Student: A tyrosine in a loop near the end of the flagellar protein FlgN stands out, since both chains of this antibody Fv reach it.

The FlgN target is: MLIEILKEMQNKYQCIVEIERMTQEIGESLSRNDRTSVQLLLGMRQEVMDKADIHERNMNCLISALPPVEAAQVRDWSKGNDDYKPASPVAERLVERGRNFQFVRKRVIEMDRHISTRLAGKDSYYNR

The starting Fv is: VH: EVQLVQSGAEVKKPGESLKISCKGSGYDFTLSRIGWVRQMPGKGLEWMGYINLLDSKTRYSEKFKVQVTISADKSISTAYLQWSSLKASDTAMYYCARSPFITLGIGPYDVWGQGTLVTVSS VL: DIVMTQTPLSLSVTPGQPASISCRSSQSLQTILWYNLLHWYLQKPGQSPQLLIYEASKRASGVPDRFSGSGSGTDFTLKISRVEAEDVGVYYCMQTKSLPLTFGQGTKVEIK

A model of the two together, with the target as the first chain:
Amino acid sequence: MLIEILKEMQNKYQCIVEIERMTQEIGESLSRNDRTSVQLLLGMRQEVMDKADIHERNMNCLISALPPVEAAQVRDWSKGNDDYKPASPVAERLVERGRNFQFVRKRVIEMDRHISTRLAGKDSYYNR
Amino acid sequence: EVQLVQSGAEVKKPGESLKISCKGSGYDFTLSRIGWVRQMPGKGLEWMGYINLLDSKTRYSEKFKVQVTISADKSISTAYLQWSSLKASDTAMYYCARSPFITLGIGPYDVWGQGTLVTVSS
Amino acid sequence: DIVMTQTPLSLSVTPGQPASISCRSSQSLQTILWYNLLHWYLQKPGQSPQLLIYEASKRASGVPDRFSGSGSGTDFTLKISRVEAEDVGVYYCMQTKSLPLTFGQGTKVEIK
């Protein structure tokens, strides 16, 4: 049960690392005005985001099949919260992966906002 | 100033063809999607489809897929919505709207045209 | 298709009083980066729709701070802290998470 949840979390983590790489490449392609590469990378990145959505749904489905108290603990661990101490090596890996996911997520959000502002231009809804 | 300006109101008979336009200005037209939204009299908003102006690819709501054609002429920053054979049930207000590209899916429609009223009656 | 359900469909408000509109989606609108691709529009009588709130909670440029959005996943709320006469019209939620893009049915806000 927990092993299957960790597998979905690991797959989700691989997706966000790939999203980070593609986001950086989009930014580089924009800097050199390579619109063909931007178009291709936006499409490829969307495919990875769709894949990540599948893993998120699968993970949530597996967690929801657990007893309510256990489900709440596993949700906390998957987000990197270890206020309730993990009791097994699999639970420890879930917490670690959850923390790593959060770290990459924060980097991607910052990069994405910068790139989206450049794509949308001066008068976009992102330009406050 | 970012603007979308649509062609004027149309009065048509069933079976006639029609092509209405949406001209963008004040931004890089090719770094956006132009969507078309129908509003039947007294009804809500219905998404019809969009054209991605970076690659000229179109996506349609299944309801409208065979009824209309979405196209663009990038050289004049203009998108089009076209019927080959109008029906009375096509009587509605039609809006174009801009969605700027974002890296995490499809952005909101942040700029709207003024609308084109299409009336189809015998 | 993601179905968007708004409640109420009609709202009659005394000027200066708060208003609240709910939007529920049939699937989560939250991305892997945890923001929500849910947007709110106002269509004033005789006008085109205008963007009020994007990504569930962020005000679009030029929108007064009496408008606020909240919610996550499948449940979203638009609040107007003090309704003014210029706020009348039809409010729509819209999702851009997946194709086809879909709107809620609309909520008509009137002054009583």
């Amino acid at each position: 049960m927990l092993i299957e949840i960790l597998k979905e979390m690991q797959n989700k983590y691989q997706c966000i690392v790939e999203i980070e790489r593609m986001t950086q490449e989009i930014g580089e392609s924009l800097s050199r005005n390579d619109r063909t590469s931007v178009q291709l990378l936006l499409g490829m990145r969307q495919e990875v985001m769709d894949k990540a959505d599948i893993h998120e749904r699968n993970m949530n489905c597996l967690i929801s099949a657990l007893p309510p108290v256990e489900a709440a603990q596993v949700r906390d661990w998957s987000k990197g919260n270890d206020d309730y101490k993990p009791a097994s090596p699999v639970a420890e890996r879930l917490v670690e992966r959850g923390r790593n996911f959060q770290f990459v997520r924060k980097r991607v959000i910052e990069m994405d906002r910068h790139i989206s502002t450049r794509l949308a231009g001066k008068d976009s809804y992102y330009n406050r | 100033e970012v603007q979308l300006v649509q062609s004027g109101a149309e009065v048509k008979k069933p079976g006639e063809s029609l092509k209405i336009s949406c001209k963008g200005s004040g931004y890089d037209f090719t770094l956006s999607r132009i969507g078309w939204v129908r509003q039947m009299p007294g009804k809500g908003l219905e998404w019809m489809g969009y054209i991605n102006l970076l690659d000229s690819k179109t996506r349609y709501s299944e309801k409208f897929k065979v009824q209309v054609t979405i196209s663009a002429d990038k050289s004049i920053s203009t998108a089009y919505l076209q019927w080959s054979s109008l029906k009375a049930s096509d009587t509605a207000m039609y809006y174009c709207a801009r969605s700027p590209f974002i890296t995490l899916g499809i952005g909101p429609y942040d700029v709207w045209g003024q609308g084109t009223l299409v009336t189809v009656s015998s | 298709d993601i179905v968007m359900t708004q409640t109420p469909l009609s709202l009659s408000v005394t000027p200066g009083q708060p208003a609240s509109i709910s939007c529920r989606s049939s699937q989560s609108l939250q991305t892997i980066l945890w923001y929500n691709l849910l947007h709110w529009y106002l269509q004033k009588p005789g006008q085109s729709p205008q963007l009020l709130i994007y990504e569930a909670s962020k005000r679009a440029s030029g929108v007064p701070d009496r408008f606020s959005g909240s919610g996550s996943g499948t449940d979203f709320t638009l609040k107007i802290s003090r309704v003014e006469a210029e706020d009348v019209g039809v409010y729509y939620c819209m999702q851009t998470k997946s194709l086809p893009l879909t709107f809620g049915q609309g909520t008509k806000v009137e002054i009583k």

Tutor: That is target Y125. Every structure and outcome here is a computed prediction, untested by experiment. HC and LC mark the binder's heavy and light chains, each numbered sequentially.

Student: The first trial pairs HC L104→N with LC Y54→Q. The leucine lies against target R45, M49 and D112, and the tyrosine touches target Y125 and hydrogen-bonds to its backbone. How would you characterise the effect?

Tutor: Neutral: predicted binding is about the same. Asparagine only grazes the leucine's partners, and glutamine touches Y125 without the hydrogen bond. The contacts don't explain why these losses are tolerated.

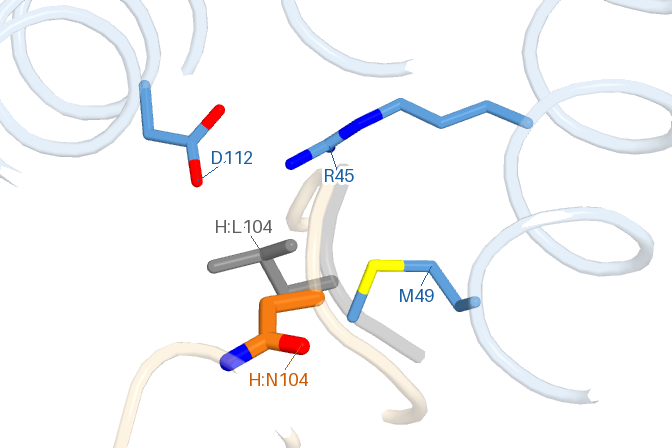
HC L104→N is shown by target R45, M49 and D112, with the old side chain gray, the new one orange and target residues blue. Throughout, dashed lines are the polar contacts of just the one model drawn; only those that persist from model to model count as bonds in the text.

Student: HC P100 rests on target Y125, and HC F101 on target L119. Are HC P100→M and F101→W together good or bad for binding?

Tutor: Neither, as modelled. Methionine brushes L119 and tryptophan finds no stable partner. A new hydrogen bond from the HC I102 backbone to target R45 may compensate.

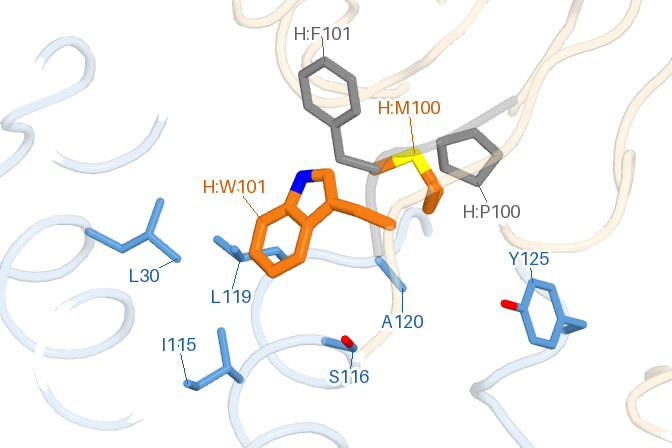
HC P100→M and F101→W are shown near target L119, A120 and Y125.

Student: Now HC F101→W, beside target L119, comes with HC D110→E, where aspartate grazes target D123 and Y125. True or false: this variant and the start bind about equally?

Tutor: True, by prediction. Tryptophan meets target V38, L42 and L119, and glutamate forms a salt bridge with target R128, yet the added contacts bring no clear benefit.

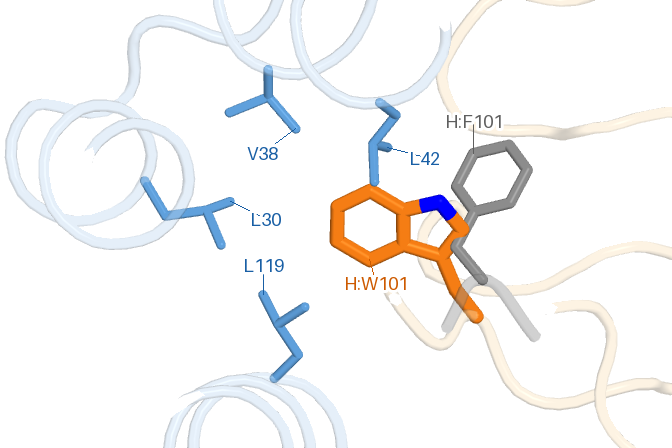
HC F101→W is shown with target V38, L42 and L119.

Student: HC L31 just reaches target R35 and L119. Is HC L31→I likely to be harmful?

Tutor: No, it is predicted to be neutral. Isoleucine settles against L119, and LC W34 picks up target F101. The two similar side chains probably serve equally well.

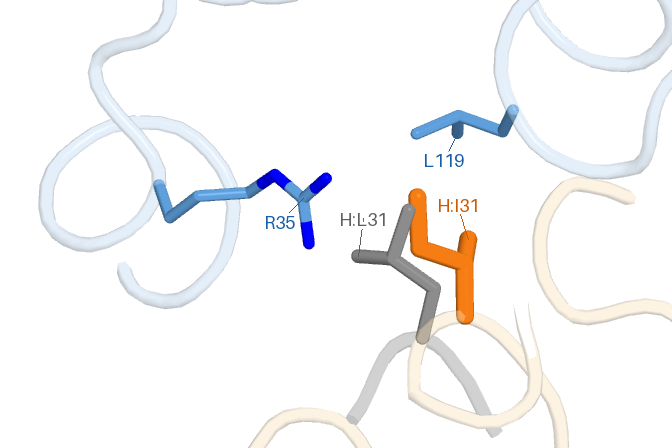
HC L31→I is shown beside target R35 and L119.

Student: What consequence does HC D110→M have, given the aspartate's faint contact with target D123 and Y125?

Tutor: Essentially none for computed binding. Methionine lies against Y125. With aspartate, glutamate and methionine all tolerated, charge seems unimportant here.

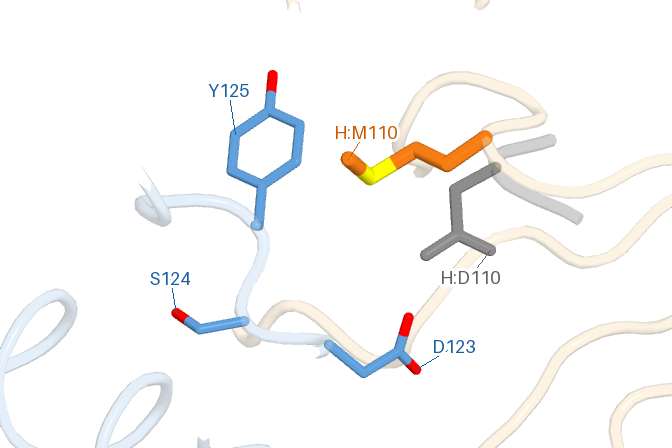
HC D110→M is shown by target D123, S124 and Y125.

Student: LC E55 skims target Y125 and Y126. What is the effect of LC E55→Y?

Tutor: Neutral in the prediction, so the start remains the best design so far. Tyrosine also only skims them, while HC T103 loses its hydrogen bond to target D112. Position 55 appears peripheral.

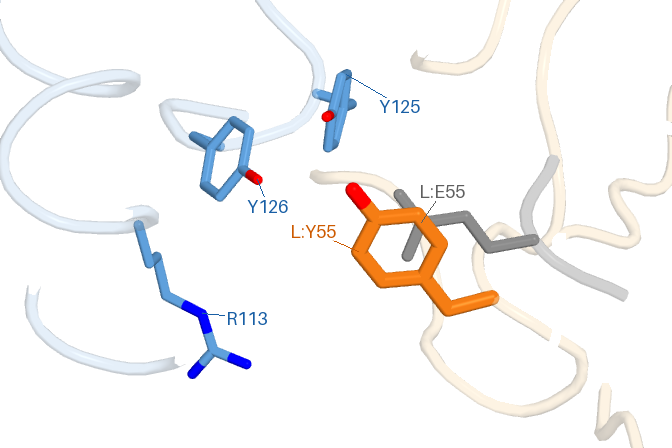
LC E55→Y is shown near target R113, Y125 and Y126.

Student: In CDR-H3, HC I102 leans on target Y125 and Y126. Is HC I102→L good or bad?

Tutor: Good: predicted binding improves, making this the best design so far. Leucine instead meets target S116 and L119, and LC W34 gains target F101. Branching farther from the backbone may let the side chain fit against that helix.

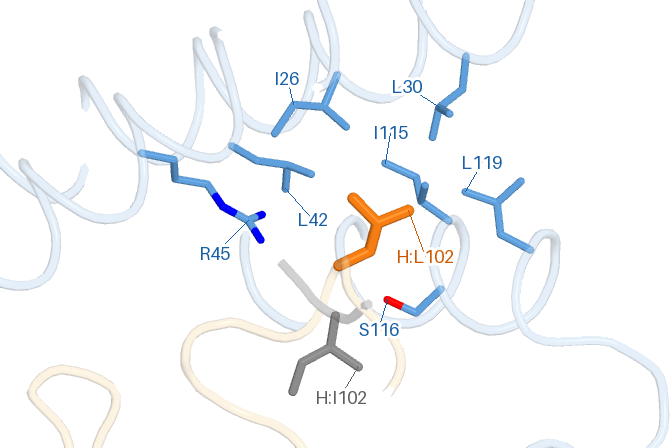
HC I102→L is shown among target L30, L42, S116 and L119.

Student: In that design, HC L31 contacts target L119, and LC I32 contacts target K12, M49, A52 and F101. I claim HC L31→D with LC I32→Y leaves binding about equal. True or false?

Tutor: True, as computed. Aspartate only grazes target R35 and L119. Tyrosine spreads over target I16, I19, M49, A52, D53 and E56, with a backbone hydrogen bond to D53. Meanwhile HC T103 and L104 lose contacts with target R45, and LC L33 with target I109, so gains and losses may cancel.

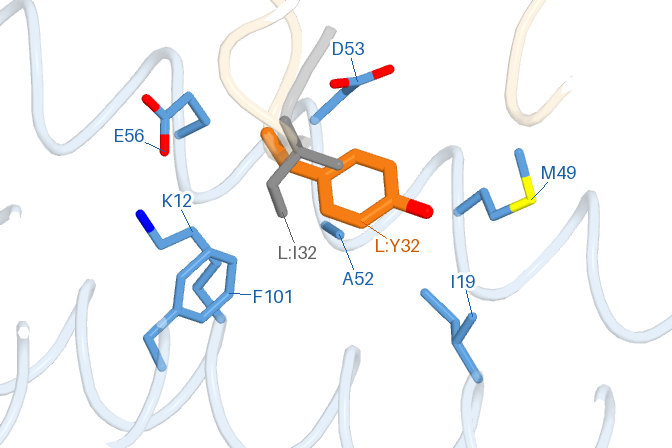
LC I32→Y is shown with target I19, M49, A52, D53 and E56.

Student: Is LC I32→A, at that same isoleucine, likely to be harmful?

Tutor: No, it is predicted to help, and it is carried forward with HC I102→L. Alanine touches target K12, A52 and E56, and its backbone hydrogen-bonds to D53. HC L31 gains target L30, and HC L104 gains target I109. Since tyrosine makes that bond too, the advantage may be a small side chain that lets the other loops settle.

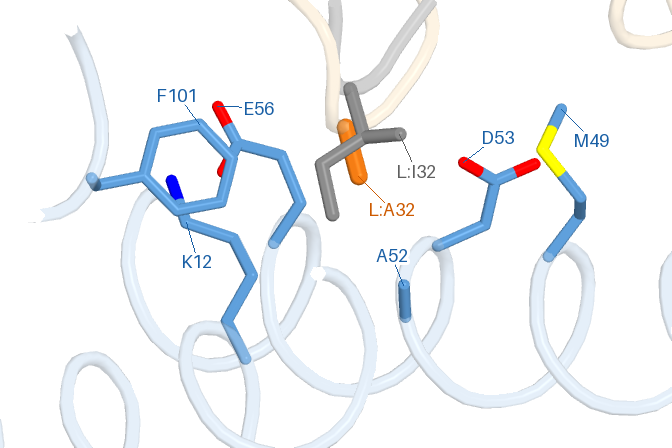
LC I32→A is shown by target K12, A52, D53 and E56.

Student: HC L104 now nestles among target R45, M49, V108, I109 and D112. What follows from HC L104→W?

Tutor: Predicted binding becomes weaker. Tryptophan reaches target I19 and keeps only M49 of the old partners. HC contacts with target L30 and V38 disappear, as does the hydrogen bond from the HC L102 backbone to target S116. Asparagine is tolerated in its paired trial, so excess bulk is the likely problem.

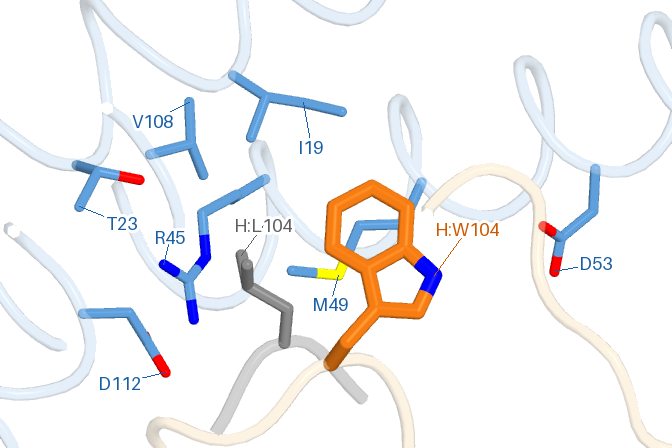
HC L104→W is shown among target I19, R45, M49 and D112.

Student: LC W34 hydrogen-bonds to target E56 and lies against K79, F101, Q102 and R105. How would you characterise LC W34→Q?

Tutor: Unfavourable: modelled binding suffers. Glutamine hydrogen-bonds to Q102 and touches R105, but loses the rest, and the bond from HC L102 to target S116 goes too. It probably cannot replace the broad surface of the indole ring.

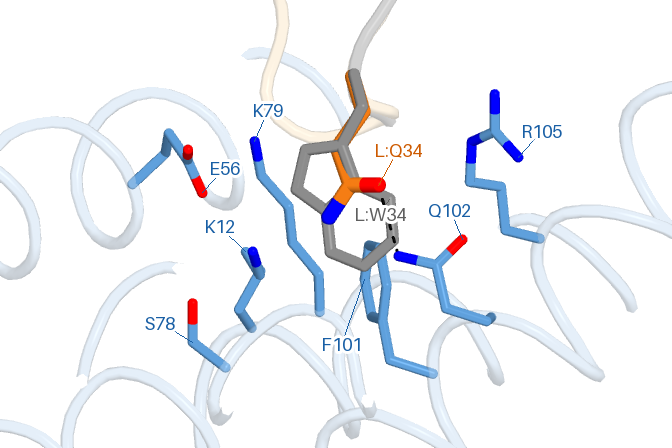
LC W34→Q is shown with target E56, K79, F101, Q102 and R105.

Student: Is HC P100→L good or bad, with the proline resting on target Y125?

Tutor: Neither, by prediction. Leucine meets target A120 instead, and HC V2 loses target D123. This looks like an even trade.

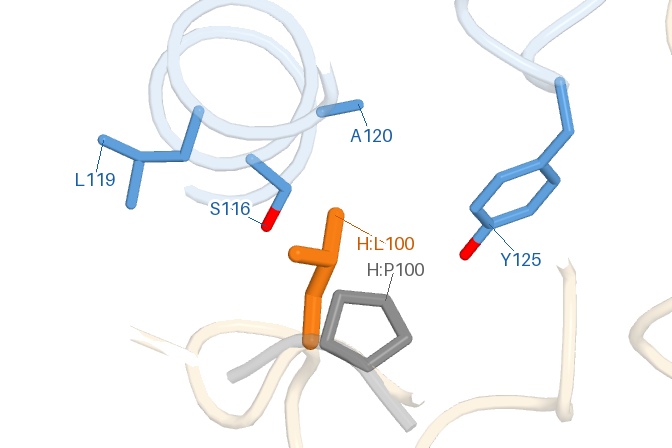
HC P100→L is shown near target A120 and Y125.

Student: LC T31 makes only glancing contact with target D53. True or false: LC T31→E binds about as well as the best design so far?

Tutor: False; it is predicted to bind far worse. Glutamate puts a negative charge beside D53, and repulsion is the likely cause. The heavy chain's contacts shift too. HC L102 loses target L42 and S116, and HC D55 loses target Q39, although HC F101 and T103 gain interactions.

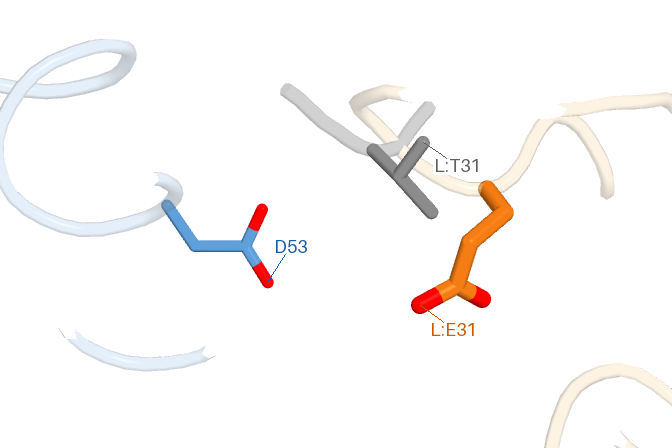
LC T31→E is shown beside target D53.

Student: HC P108 also sits against target Y125. Is HC P108→V likely to do harm?

Tutor: No, the expected effect is neutral. Valine, similarly compact and nonpolar, keeps that contact, which may be why. LC L33 gains target M49, while LC A32 loses target E56.

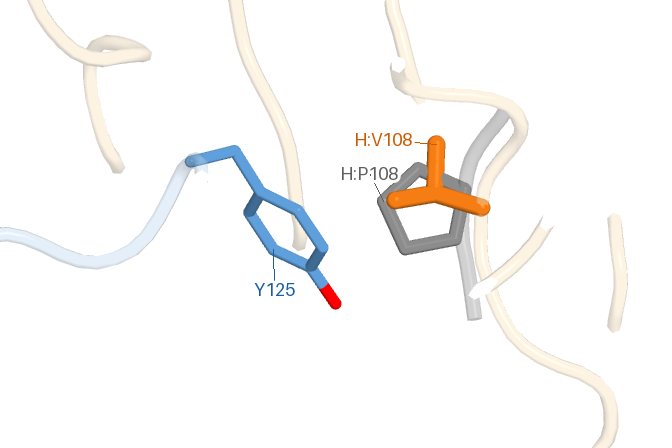
HC P108→V is shown next to target Y125.

Student: HC F101 now contacts target L42, and LC Y35 grazes target M49. What consequence do HC F101→L and LC Y35→I have together?

Tutor: Predicted binding becomes stronger, and both mutations are kept. Leucine only brushes L42, while isoleucine lies against target I109. That hydrophobic pairing may help, but neither mutation is tried alone, so neither can take the credit.

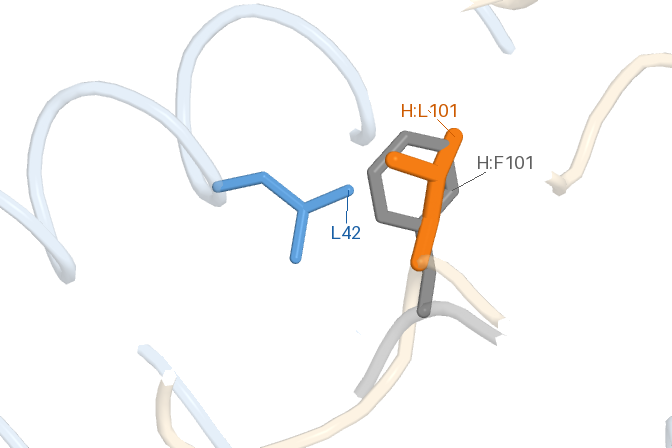
HC F101→L is shown beside target L42.

Student: And the effect of HC P108→Y, where proline still meets target Y125?

Tutor: Neutral: computed binding is essentially unaltered. Tyrosine makes no lasting target contact, suggesting that the proline's contact is dispensable.

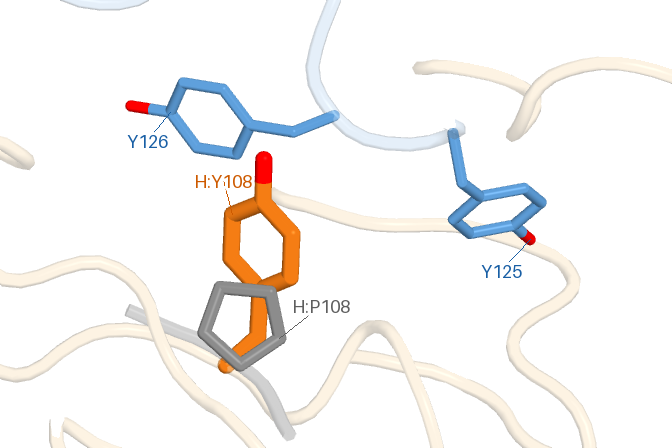
HC P108→Y is shown near target Y125 and Y126.

Student: Which design ranks highest overall?

Tutor: The one with HC F101→L, HC I102→L, LC I32→A and LC Y35→I. It is predicted to bind far better than the start, and its interface is modelled with confidence.

Its sequence is: VH: EVQLVQSGAEVKKPGESLKISCKGSGYDFTLSRIGWVRQMPGKGLEWMGYINLLDSKTRYSEKFKVQVTISADKSISTAYLQWSSLKASDTAMYYCARSPLLTLGIGPYDVWGQGTLVTVSS VL: DIVMTQTPLSLSVTPGQPASISCRSSQSLQTALWINLLHWYLQKPGQSPQLLIYEASKRASGVPDRFSGSGSGTDFTLKISRVEAEDVGVYYCMQTKSLPLTFGQGTKVEIK

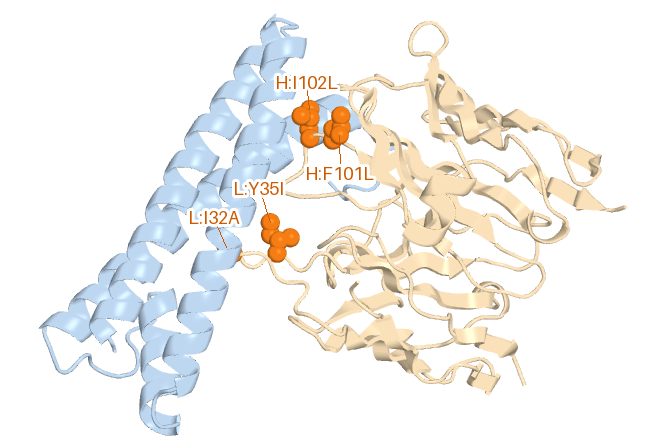
The final complex shows the target in pale blue and the binder in pale orange, with side chains that differ from the start as orange spheres.

Student: So what does this target want from a binder?

Tutor: The predictions favor medium-sized hydrophobic side chains in CDR-H3. HC L102 lies against target L30, L42 and L119, with a backbone hydrogen bond to S116, and HC L104 fits among target R45, M49, V108, I109 and D112.

In CDR-L1, they favor a small residue at LC 32, beside target A52 and D53, and a broad aromatic ring at LC 34, against target K79, F101, Q102 and R105. LC I35 and HC L101 are favored as a pair.

HC D28 and T30 make polar contacts with target R35, though no trial tests them. Target Y125 has many neighbours, but HC 100, 108 and 110 and LC 54 and 55 tolerate the substitutions tried. The changes to avoid are a bulky ring at HC 104, trading away the tryptophan at LC 34 and, above all, a negative charge at LC 31 next to target D53.